A protein surface that mixes nonpolar patches with charged side chains poses a chemical problem: a binder must cover the greasy parts without stranding the charges beside them. The target here was such a surface, on a sigma-70 family RNA polymerase sigma factor from Atopobiaceae, possibly a single domain of it. All structures and binding effects described here were computed, not measured.

Target sequence: MPMRAKGPLETLEVARESRVGIRALDRRQGDPVADGMDDEAFASQVQARSIILGTLSRDIAEAASLISLRVTNPGARVVLYSYYVNGDTYKEIADHMGRSLRWVYDARARGLRELGVDTKEARHRGRGTAAPQATTR

Starting binder, a 69-residue minibinder: EDEFARRMFKLWRRMIDNLKKLIKKADGENKEVLKAMIKAFKEDMKAFSKNPEAFDDDDDDDFDEEEEE

The binder's first helix lay across target V78, Y81, H96 and M97, and its second ran along target A61, S65 and S68. A short third helix led into an acidic tail near target R99 and R110. Each candidate was built on the current lead, the best design so far, and compared with it.

The first candidate swapped R to N at position 7, V to A at 33 and D to E at 59, and predicted binding was about the same. Binder R7 had hydrogen-bonded to the backbone of target D95 and rested against H96, M97 and G98, whereas N7 reached only M97. Binder A33 lost target S65, and E59 gave up a salt bridge to target R110. The pose shifted, bringing new packing on target R77 and V78 that may have offset these losses. The starting design remained the lead.

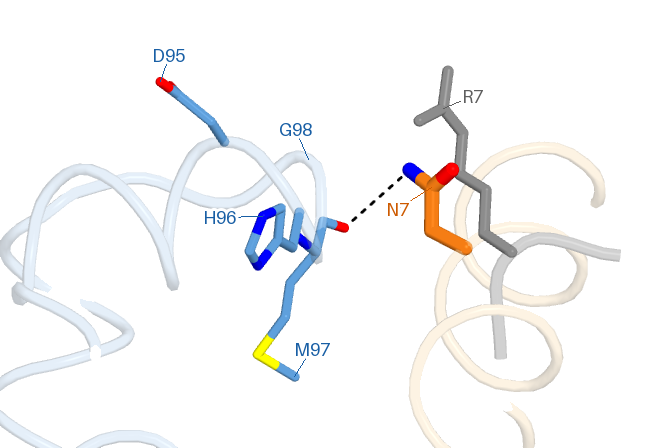
R to N at binder position 7 beside target D95, H96, M97 and G98, with the old side chain gray, the new one orange and target residues blue. Throughout, dashed lines are the polar contacts of just the one model drawn; the text goes by what most predictions agree on, which may be fewer bonds.

Next came R to Q at position 7, L to I at 19, L to Y at 34 and E to Q at 66, a set predicted to weaken binding. Binder L19 and L34 had touched target Y81 and A61, respectively. The new binder could not be placed reliably, so no single swap could be blamed, and none was kept.

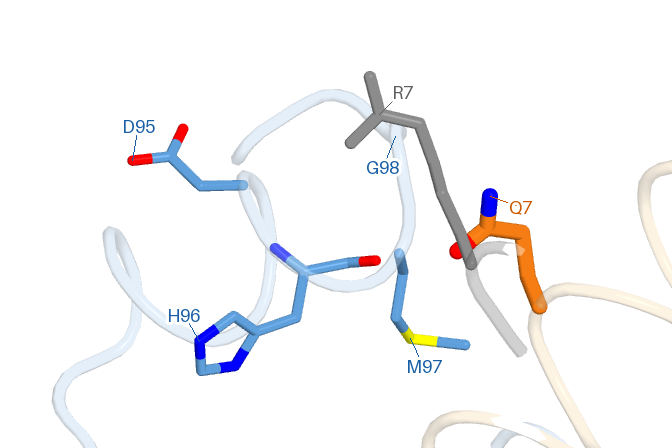
R to Q at binder position 7, near target D95, H96, M97 and G98.

With L to F at position 34 and F to L at 41, predicted affinity rose. Where binder L34 had met only target A61, the phenyl ring spread over S57, I60 and A61. Binder L41 kept its predecessor's contact with target Y81. Small target side chains such as serine and alanine leave room for a broad ring, a plausible source of the gain, although the swaps were not separated. This became the current lead.

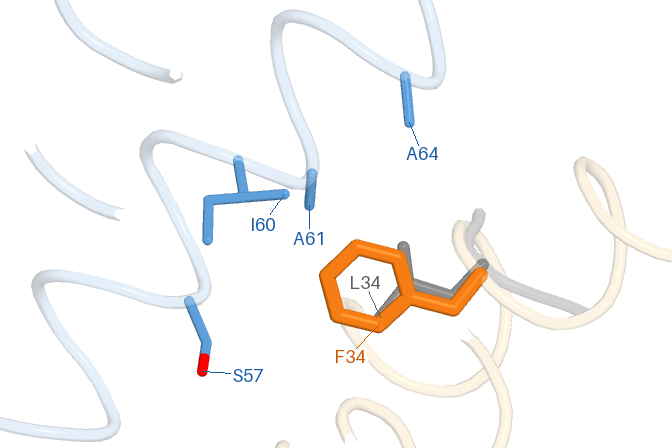
L to F at binder position 34, with target S57, I60, A61 and A64.

Swapping R to D at position 7 and L to F at 11 was predicted to impair binding. Binder D7 lost the hydrogen bond to target D95 and only grazed H96. Binder F11 kept leucine's contacts with target V78, H96 and M97 and added S82. An acid near target D95 may have been unwelcome, or the ring too bulky. Both swaps were dropped.

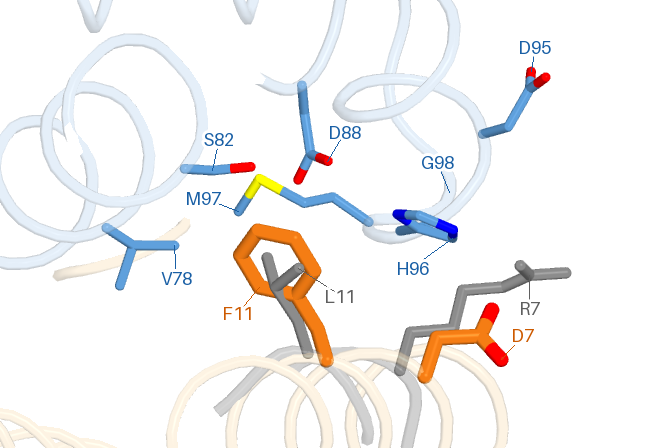
L to F at binder position 11 and R to D at 7, near target V78, D95, H96 and M97.

D to G at position 61 left predicted affinity essentially unchanged. The binder's aspartate had paired with target R110 but also sat near the like charge of target D106. Glycine removed attraction and repulsion together, and perhaps they cancelled. The lead stayed as it was.

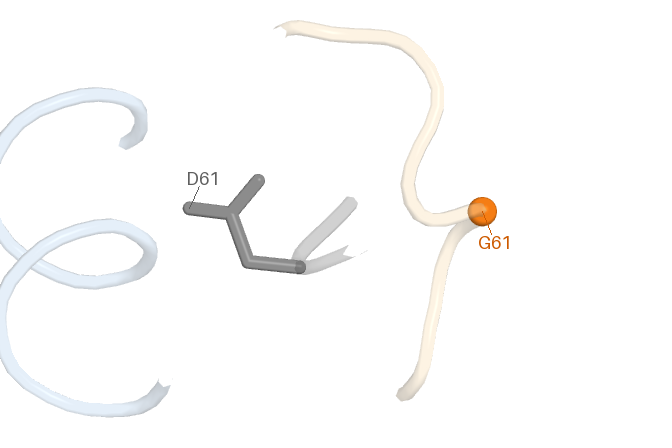
D to G at binder position 61, with the old binder laid onto the new pose and no target residue close enough to draw.

After F to A at position 34, predicted binding was far weaker, and no reliable pose emerged. A methyl group could hardly replace the ring's coverage of target S57, I60 and A61. Because this swap came alone, it pointed to a substantial side chain here as an anchor. Binder F34 stayed.

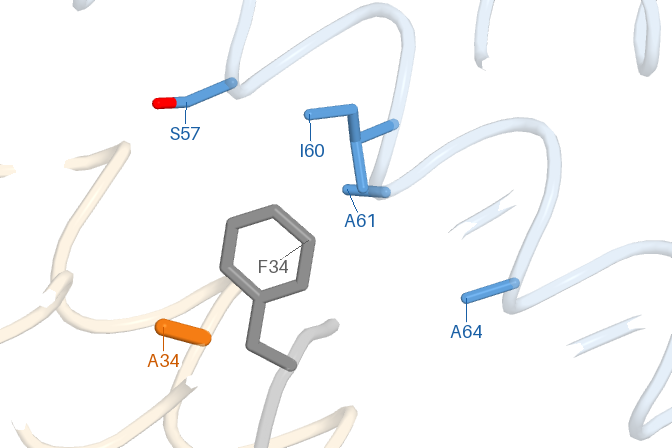
F to A at binder position 34, beside target S57, I60, A61 and A64.

F to D at position 63 made little difference to predicted binding. The binder's phenylalanine had no stable partner, and the aspartate formed a salt bridge with target R113. Exposed ion pairs often earn little, since water already satisfies both charges. The swap was not kept.

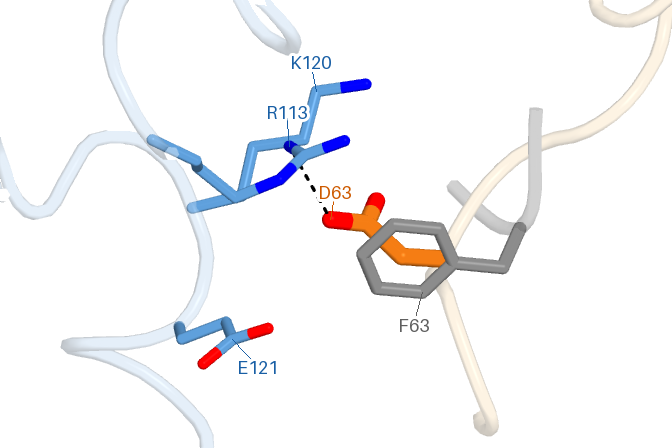
F to D at binder position 63, with target R113, K120 and E121.

A candidate with M to Y at position 37 and D to Q at 61 was predicted to bind worse and was set aside. Binder Y37 touched the same target residues as methionine, A64, Y81 and V85, while Q61 lost the salt bridge to target R110. Binder L11 and L22 also slipped off target V78 and R19, respectively. Since removing the charge at 61 had been tolerated before, the stiff ring at 37 was the likelier cause.

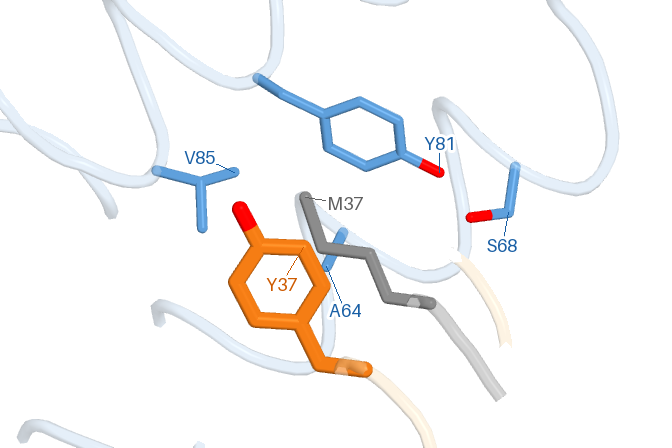
M to Y at binder position 37, among target A64, S68, Y81 and V85.

Combining R to N at position 7, N to S at 30, A to E at 36 and D to L at 58 was predicted to strengthen binding. Binder D58 had made no lasting contact, but leucine settled against target G75, W103, D106 and A107, and its backbone hydrogen-bonded to R110. Binder N7 retained only target M97, S30 made lighter contact around target R58 and A61, and E36 had no partner. Burying leucine beside a tryptophan was the most plausible benefit, though it was not tested alone. All four swaps entered the current lead.

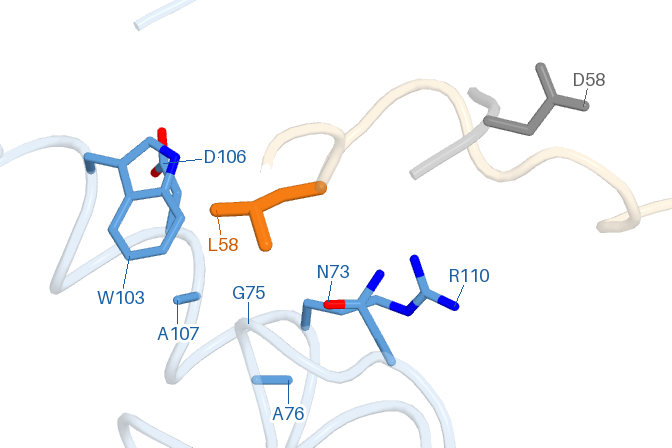
D to L at binder position 58, near target G75, W103, D106, A107 and R110, with the old binder laid onto the new pose.

F to L at position 4, by itself, was predicted to improve binding. The binder's phenylalanine had leaned on target R99, whereas leucine merely brushed target M97. These contacts did not explain the gain. The swap was carried forward.

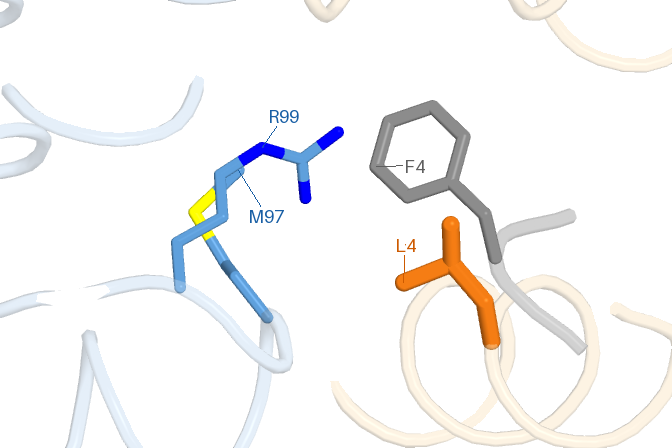
F to L at binder position 4, with target M97 and R99.

Predicted affinity fell sharply with L to R at position 4, L to F at 22 and L to E at 58. Binder R4 gained a hydrogen bond to the backbone of target M97, and F22 added target R19 to its contacts with I22 and I60. Binder E58, however, held only target W103, losing D106, A107 and the backbone bond to R110. Putting an acid back near target D106 probably contributed, though the other swaps could not be cleared. The lead was retained.

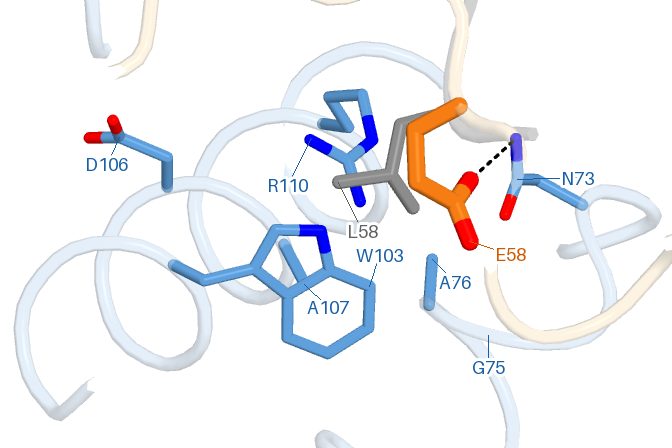
L to E at binder position 58, near target W103, D106, A107 and R110.

K to V at position 25, V to A at 33 and D to E at 59 together left predicted binding about level. Binder position 25 traded a salt bridge with target D26 for nonpolar contact with target L53. Binder A33 again lost target S65, and E59 only skimmed target N73 and R110. Gains and losses may have balanced, and the set was not adopted.

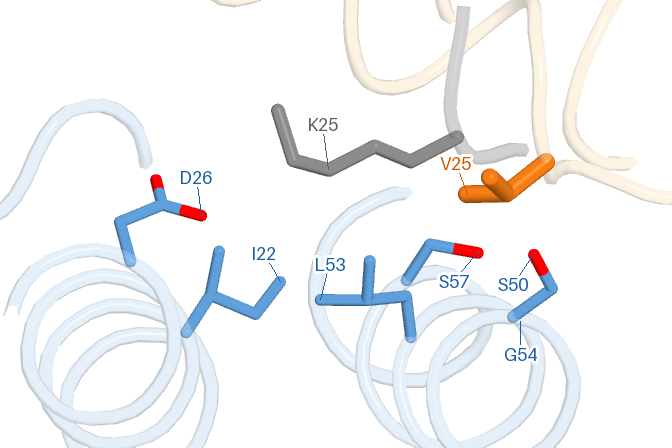
K to V at binder position 25, with target I22, D26, L53 and S57.

E to L at position 68 was predicted to bind about equally well. Neither side chain engaged the target from this end of the binder's tail, so leucine had no evident surface to cover. The lead did not change.

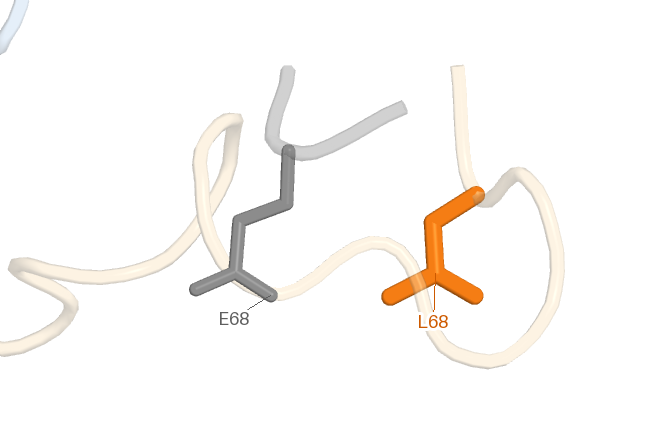
E to L at binder position 68, with the old binder laid onto the new pose and no target residue near enough to draw.

With F to Y at position 9, K to V at 25 and A to I at 40, predicted binding was stronger. Binder A40 had scarcely reached target S68 and Y81, while isoleucine pressed against both and against R77. Binder V25 again met target L53, and position 9 stayed off the interface. Since V25 had already appeared in a neutral set, filling the space at 40 was the likeliest explanation, although no candidate isolated it. This became the current lead.

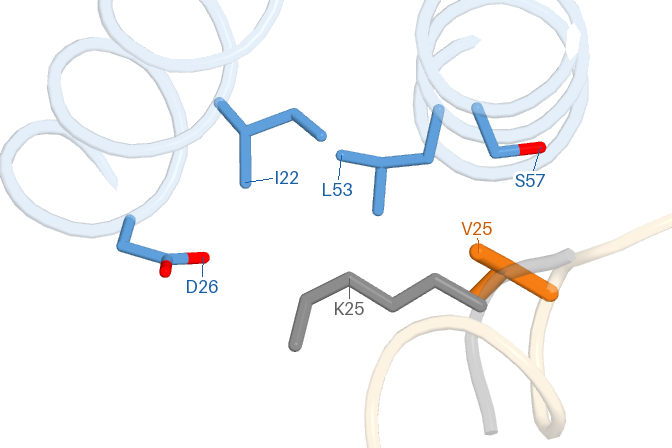
K to V at binder position 25, beside target I22, D26, L53 and S57.

Swapping L to E at position 11, R to L at 14 and F to L at 63 was predicted to weaken binding. Binder E11 made hydrogen bonds to target S82 and H96 but brought its charge close to target D88. Meanwhile, binder L14 gave up arginine's salt bridge to that same aspartate, and L63 lost contact with target R113. Replacing a complementary charge with a repelling one nearby probably outweighed the new bonds. The set was discarded.

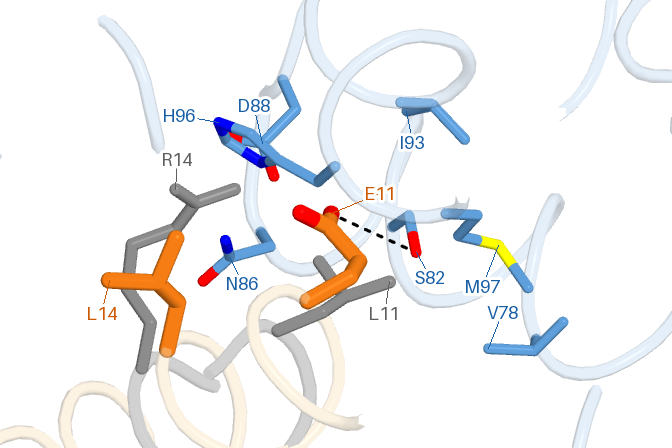
L to E at binder position 11 and R to L at 14, near target S82, N86, D88 and H96.

A candidate with M to F at position 15, S to K at 30, V to A at 33 and F to V at 63 was predicted to bind far worse, and its placement was unreliable. Binder M15 had fitted against target Y81, S82 and N86, where a rigid ring might not fit, and K30 may have put a positive charge near target R58. Without a dependable pose, these remained guesses, and the lead stood.

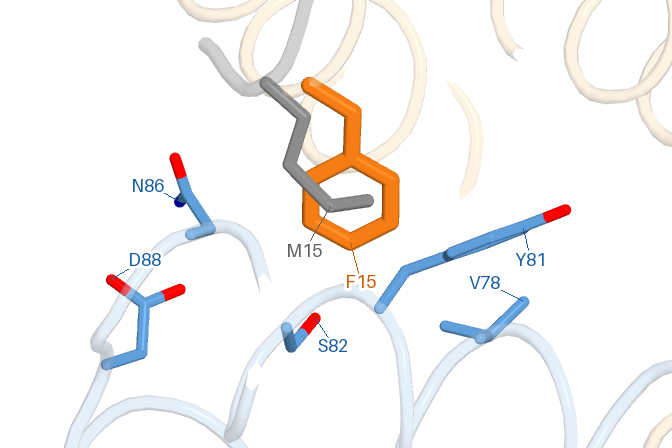
M to F at binder position 15, with target V78, Y81, S82, N86 and D88.

The best design overall was the lead that added Y9, V25 and I40 to the earlier L4, N7, S30, F34, E36, L41 and L58. It was predicted to bind far better than the start, with a confidently modelled interface.

Final binder: EDELARNMYKLWRRMIDNLKKLIKVADGESKEVFKEMIKILKEDMKAFSKNPEAFDDLDDDDFDEEEEE

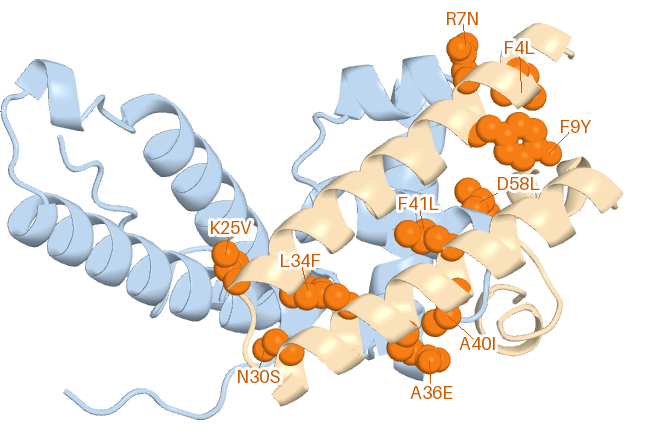
The whole final complex, with the target pale blue, the binder pale orange and side chains that differ from the start as orange spheres.

Against this target, the predictions favored nonpolar side chains sized to each patch. The clearest was binder F34 over target S57, I60 and A61. Leucine at binder position 4 beat phenylalanine, for unclear reasons. With support only from grouped swaps, the predictions also favored binder L58 against target W103 and A107, and binder I40 with flexible M15 and M37 around target Y81. Polar partners framed this core: binder R14 with target D88, N18 with target N86, and D44 with target R77.

The predictions argued against shrinking binder position 34 to alanine and, less certainly, against rings at 11, 15 or 37 and acids at 7, 11 or 58, all near target aspartates. Adding or removing single charges toward the end of the tail made little predicted difference.